Designing a Minibinder Against a GCN5 N-Acetyltransferase

The surface our binder covers is mostly helical, with a stretch of loop alongside, and it mixes charged, polar and hydrophobic side chains. It belongs to N-acetyltransferase GCN5 from Liquorilactobacillus. The binder, 82 residues long, meets it with several strands and their connecting loops.

Target sequence: MKILIDSVNEWNLKTVMQIEQSSFSTQEAAAPTAMKERQQQLGDTFLGAFAANRLVGFIVGPAISNRYLNDDLFQHVVPNPTATVAPFQAVLSLAVASPYRGQKIGSQLLSALAERATIAGRQGITLTCLPSLISFYQKNGFHDEGIAASQHAGEVWHNLFLPLTD

Starting binder: SKAEKVIELIKEVFKEEYGYEAEKVLFIDETDDGDFMEFEAIVSKDGEEKTVSVWVFFDDKGNPDWLLWEDDENSDSIDLDL

Every structure and binding effect we discuss is a computational prediction, and none is a measurement. At the outset, binder residues F36, W55, F57 and L68 gather around the target's P32, while the binder's D33 and D35 form salt bridges with the target's K36. Each candidate makes substitutions in the best binder so far, which we call the parent. Contacts can shift from one parent to the next, even at unchanged positions.

Does F58L, in the third strand, make the binder less effective at binding the target?

Result: No, it is predicted to be more effective, and this candidate becomes the parent. Neither phenylalanine nor leucine keeps in contact with the target here, so the effect is probably indirect. Elsewhere, the binder's D35 and F36 reach target L13, and its E38 gains a hydrogen bond to target T33. F36 leaves T33, and the binder's D71 and D72 lose backbone hydrogen bonds to target T26.

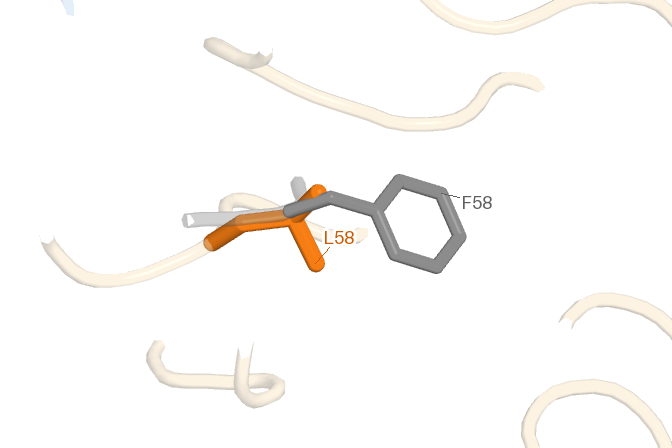
F58L, with the old side chain gray and the new one orange; target residues are blue in these close-ups, though none is near enough to appear here. These views use one predicted model apiece and draw its polar contacts as dashes; a bond that most other predictions lack is treated as absent in the text.

If we make D33E in a loop and F57Y in the third strand, do we lose affinity?

Result: Yes, predicted affinity falls sharply, and we keep the parent. There, D33 pairs with target K36, and F57 rests against target L13, K14, M17 and P32. The candidate cannot be placed reliably on the target. A hydroxyl may fit poorly in that largely hydrophobic patch, but the longer acid at position 33 could also be responsible.

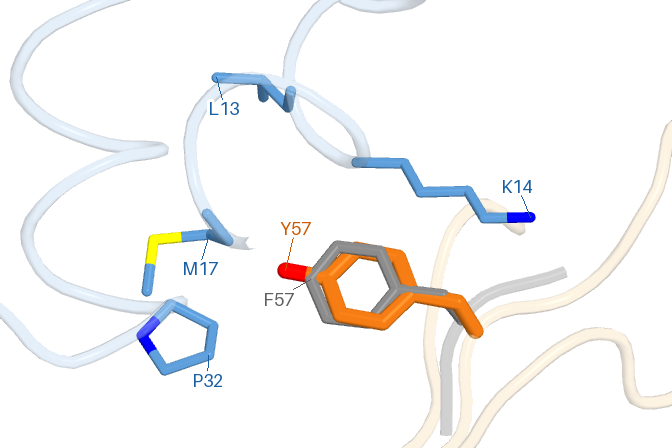
F57Y among target residues L13, K14, M17 and P32.

What would you expect E70R in the fourth strand and N74E in the following loop to do to binding strength, if anything?

Result: Probably nothing; the prediction is about the same, and the parent stays. E70 only grazes target T26 and A31, whereas arginine hydrogen-bonds to the backbone of target T26 and A29. Position 74 remains at the fringe of T26, and binder D72 gains a backbone hydrogen bond to target Q27. The new bonds may simply replace bonds to water.

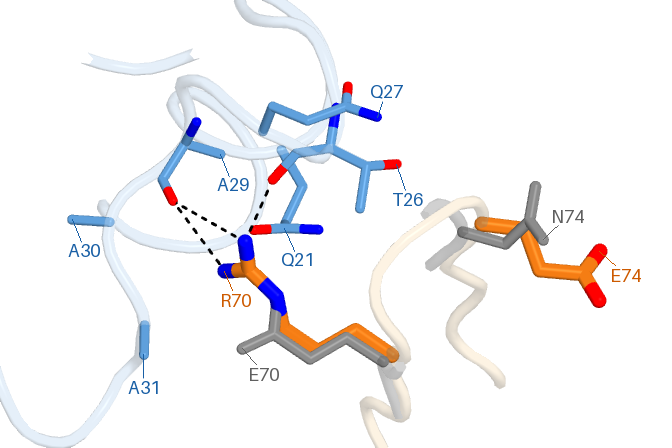
E70R and N74E with target Q21, T26, Q27, A29, A30 and A31.

Is the loop substitution D35V favourable or unfavourable for binding?

Result: Favourable, by a large predicted margin, and we carry it forward. Aspartate touches target L13 and forms a salt bridge with target K36. Valine gives up the bridge and lies against target E10, W11 and L13, while binder F36 loses touch with L13. A small hydrophobic side chain plausibly suits the tryptophan and leucine better, and it removes a negative charge from the neighbourhood of E10.

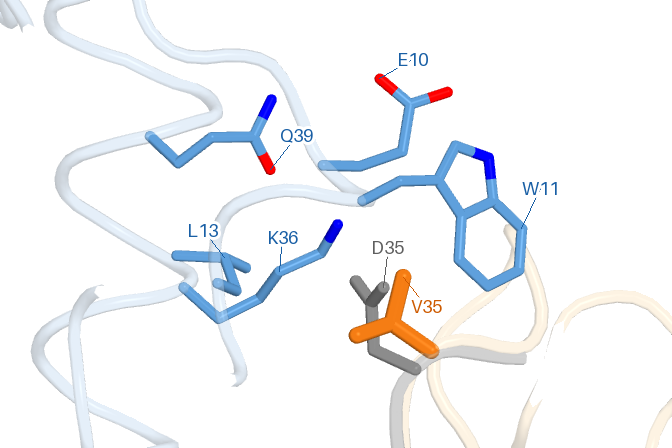
D35V with target E10, W11, L13, K36 and Q39.

How would E73D, in a loop, change the binder's engagement with the target?

Result: It leaves predicted engagement essentially unchanged and is not adopted. Both acids merely brush target T26 and Q27, so shortening the side chain appears to disturb little.

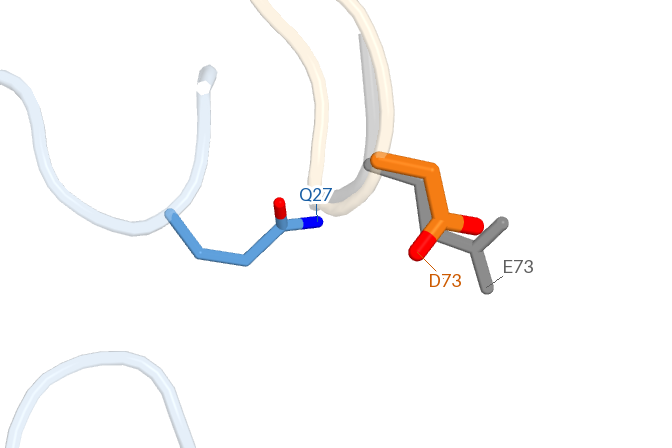
E73D beside target Q27.

Does D72A, in the same loop, render the binder less effective?

Result: No, it is modelled as about equally effective, and the parent stands. Aspartate's faint contact with target Q27 becomes a backbone hydrogen bond, which needs no polar side chain, while binder D65 stops resting on target K14. The acid at position 72 seems dispensable.

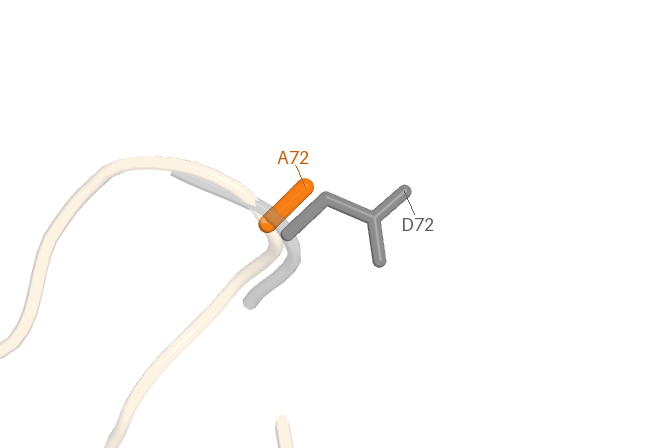
D72A, with no target residue close enough to be drawn.

If we make W55I in the third strand, does it cost us affinity?

Result: Yes, predicted affinity falls, so tryptophan stays. It covers target A31 and P32 and hydrogen-bonds to target T33. Isoleucine, smaller and with no donor in its side chain, keeps only P32. Binder E38 also loses its hydrogen bond to T33, and although binder F36 now touches that threonine, this apparently does not compensate.

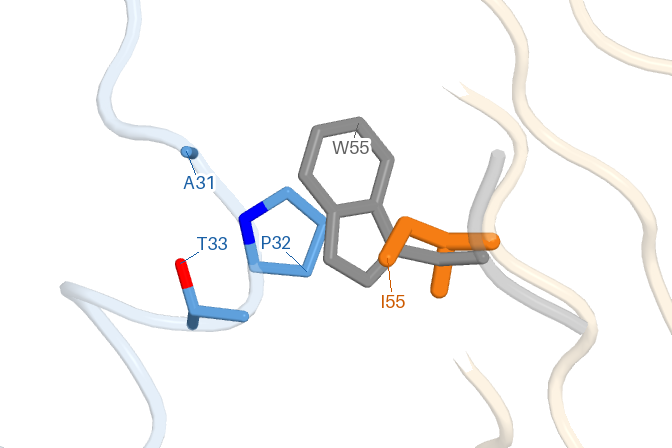
W55I with target A31, P32 and T33.

What effect, if any, would you expect the loop substitution N74Q to have on binding?

Result: Probably none; the computed outcome is level with the parent, which we retain. Either amide only skims target T26. Binder F57 loses contact with target L13, at no evident cost.

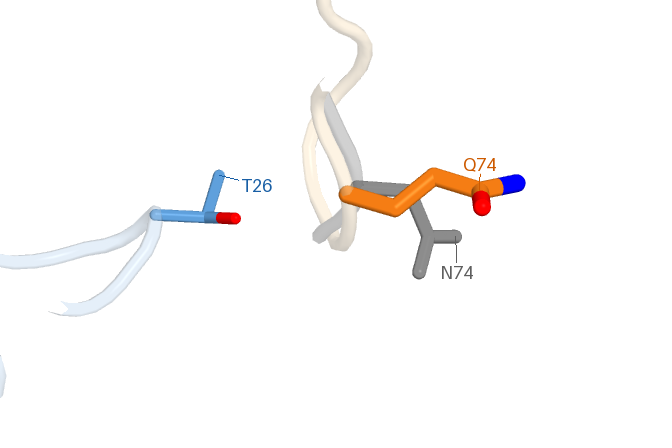
N74Q beside target T26.

Would you call K61E, a charge reversal in a loop, favourable or unfavourable?

Result: Neither; it looks neutral in the prediction and is left behind. Lysine has no lasting contact with the target here, nor does glutamate, which probably explains why the charge matters so little.

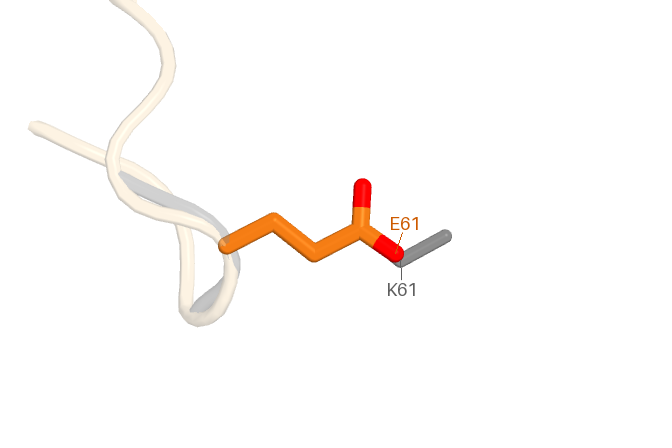
K61E, with no target residue near enough to show.

How would F57V, in the third strand, alter engagement?

Result: It greatly weakens predicted engagement, and the parent is unchanged. Phenylalanine spans target L13, K14, M17 and P32, and with valine no dependable bound arrangement emerges. This time the substitution stands alone. Being hydrophobic is apparently not enough, and the ring's reach is probably needed to bridge these target residues.

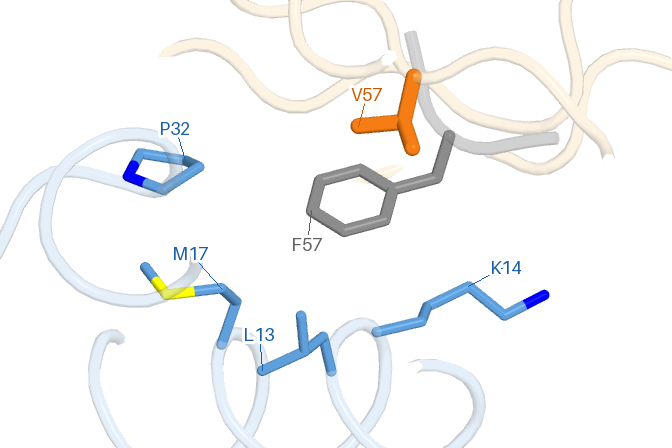
F57V with target L13, K14, M17 and P32.

Do the neighbouring loop substitutions D72A and E73Y make a less effective binder?

Result: No, it is predicted to bind about as well, and we stay with the parent. Before and after, position 72 scarcely reaches target Q27, and position 73 only grazes target T26 and Q27. Even an aromatic ring seems to find nothing useful to settle against here.

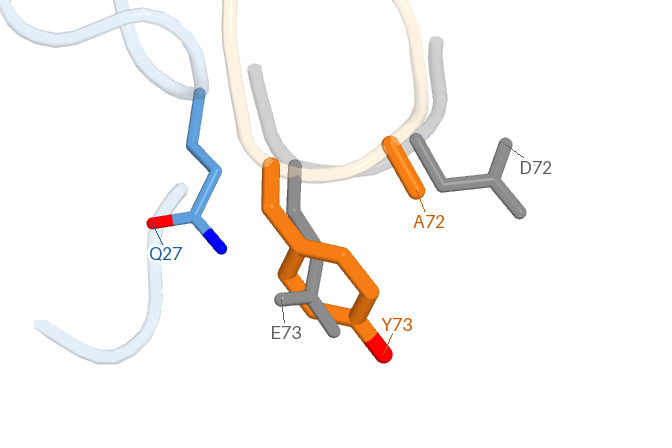
D72A and E73Y near target Q27.

If we combine D33M and E73N, in separate loops, do we lose affinity?

Result: Yes, computed affinity falls steeply, and neither is kept. D33 forms a salt bridge with target K36, though it also sits against the like-charged target E10. Methionine contacts target E10 and W11 and makes a backbone hydrogen bond to E10. The surroundings rearrange: binder T31 and D32 also engage E10, and binder D29 takes over the bridge to K36. Farther away, binder F57, W66 and S75 lose their contacts with target L13, K14 and Q21, respectively.

N73 retains only a light touch on target Q27. Since position 73 tolerates other substitutions, D33M is the likelier cause, perhaps by shifting how the binder sits, but this candidate does not isolate it.

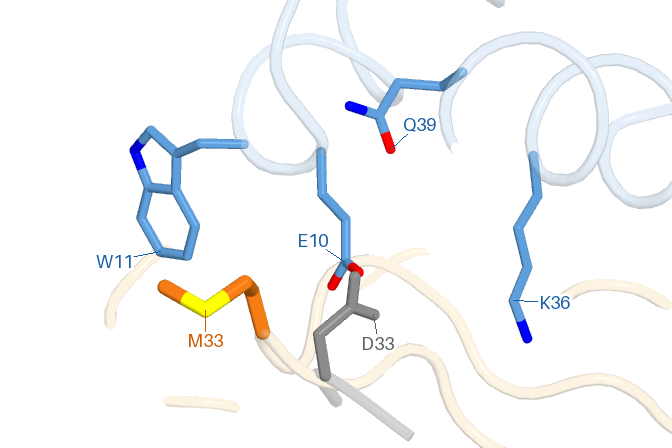
D33M with target E10, W11, K36 and Q39.

What do you expect F36W, in the second strand, to do to binding strength?

Result: Probably weaken it, and the predicted loss is large, so the parent remains. Phenylalanine fits against target P32 and K36, whereas the tryptophan candidate finds no convincing position on the target. The larger ring may be too bulky for this space.

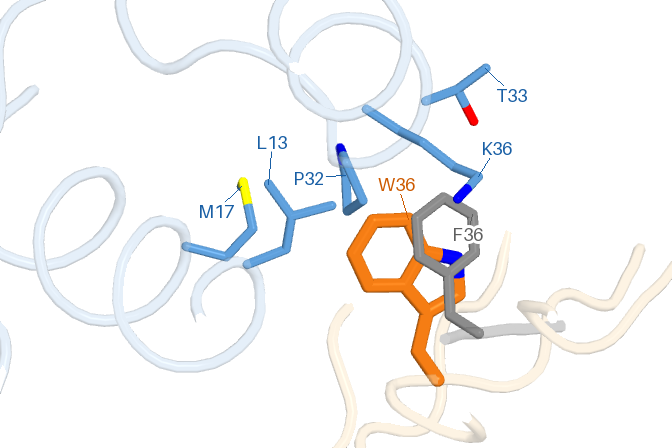
F36W with target L13, M17, P32, T33 and K36.

Taken together, are D60R in a loop and E70M in the fourth strand favourable or unfavourable?

Result: Favourable in the prediction, and this candidate becomes the parent. Arginine lies against target W11, which aspartate hardly reaches, and methionine turns a glancing contact with target A31 into proper packing. Binder S75 loses a hydrogen bond to target T26. Arginine often pairs well with aromatic rings, and methionine suits alanine's methyl group, so either or both could account for the gain.

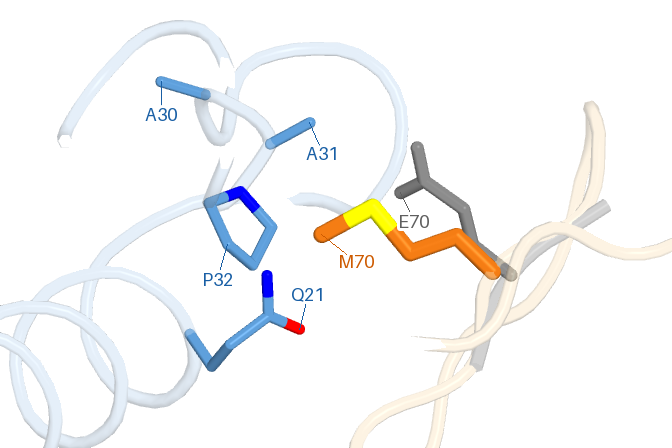
E70M with target Q21, A30, A31 and P32.

How would V35D, restoring the original loop residue, change engagement now?

Result: It weakens modelled engagement considerably, so valine is retained. Aspartate recovers the salt bridge to target K36 and keeps target L13, but loses target E10 and W11. Binder F36 regains L13, and binder S75 regains its bond to target T26. Seen from both directions, valine's packing appears to be worth more than this salt bridge.

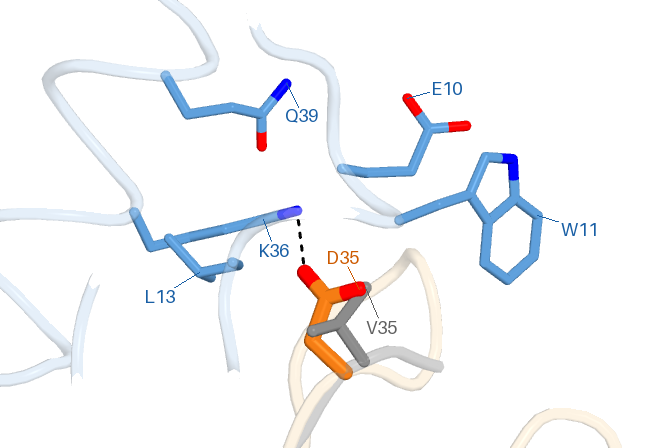
V35D with target E10, W11, L13, K36 and Q39.

Do W55H and F57D, both in the third strand, leave the binder less effective?

Result: Yes, it is predicted to be far less effective, and we keep the parent. There, W55 engages target A31, P32 and T33, and F57 covers target L13, K14, M17 and P32. The candidate yields no trustworthy complex. Shrinking one ring and replacing the other with a charge probably strips away hydrophobic packing, though we cannot divide the loss between them.

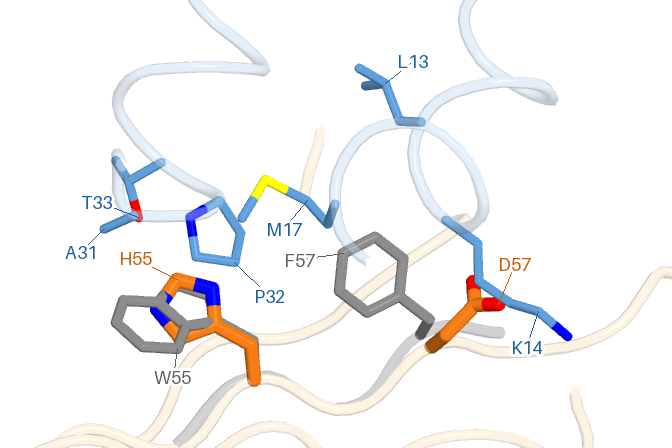
W55H and F57D laid onto the parent's pose, with target L13, K14, M17, A31, P32 and T33.

If we make the loop substitution D59F, do we give up affinity?

Result: Yes, predicted affinity drops a long way, and the candidate is set aside. Phenylalanine settles on target W11, which aspartate only brushes, and binder D79 gains a salt bridge to target K14. However, binder V35 loses target E10 and W11, and binder D33 no longer rests on E10. The new ring may compete with valine for the tryptophan, displacing a more valuable contact.

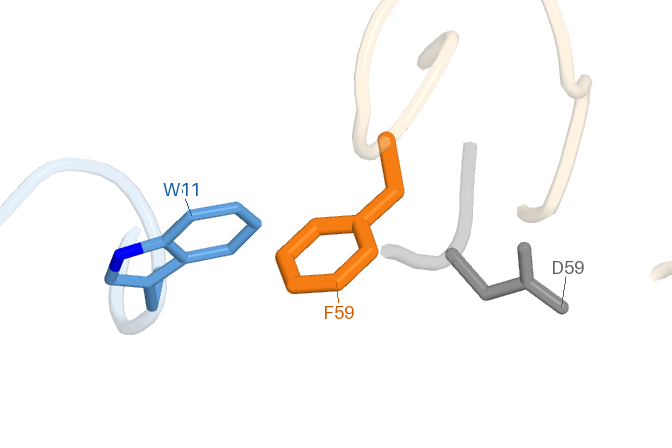
D59F beside target W11.

The best design overall therefore carries D35V, F58L, D60R and E70M. It is predicted to bind far better than the starting design, and its interface is modelled with confidence.

Final binder: SKAEKVIELIKEVFKEEYGYEAEKVLFIDETDDGVFMEFEAIVSKDGEEKTVSVWVFLDRKGNPDWLLWMDDENSDSIDLDL

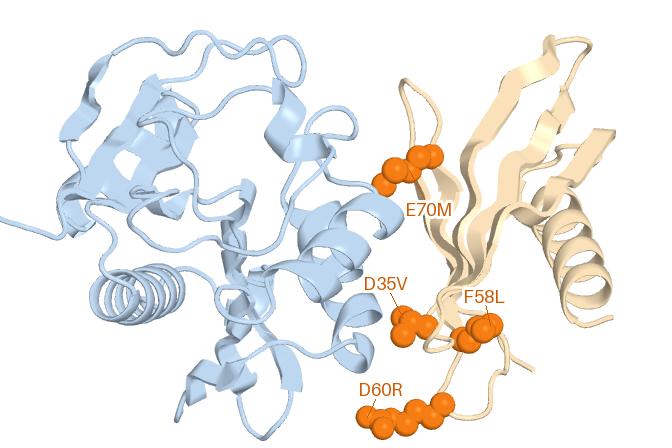
The whole final complex, with the target pale blue, the binder pale orange and the side chains changed by D35V, F58L, D60R and E70M as orange spheres.

So what does this target want from a binder? The predictions favour a closely fitted aromatic centre around target P32: phenylalanine at binder position 36, tryptophan at 55, where it also bonds to target T33, and phenylalanine at 57, reaching target L13, K14 and M17. Beside this centre they favour valine over aspartate at 35, against target E10, W11 and L13. They also favour leucine at 58, probably indirectly, and the combination of arginine at 60 on target W11 with methionine at 70 on target A31.

Aspartate at binder position 33, paired with target K36, looks worth keeping, although it is only ever changed alongside another residue. Further support in the final model is untested by substitution: binder E38 and S75 hydrogen-bond to target T33 and Q21, respectively, binder D65 and W66 meet target K14, and binder L68 rests on target Q21 and P32.

The predictions argue against shrinking the rings at binder positions 55 and 57, enlarging the one at 36, or adding one at 59. Positions 61 and 72 to 74 offer little gain from the substitutions tried. On this surface, an extra salt bridge or hydrogen bond is no assurance of better predicted binding, and the favoured designs add packing while preserving the aromatic centre and the contacts of V35.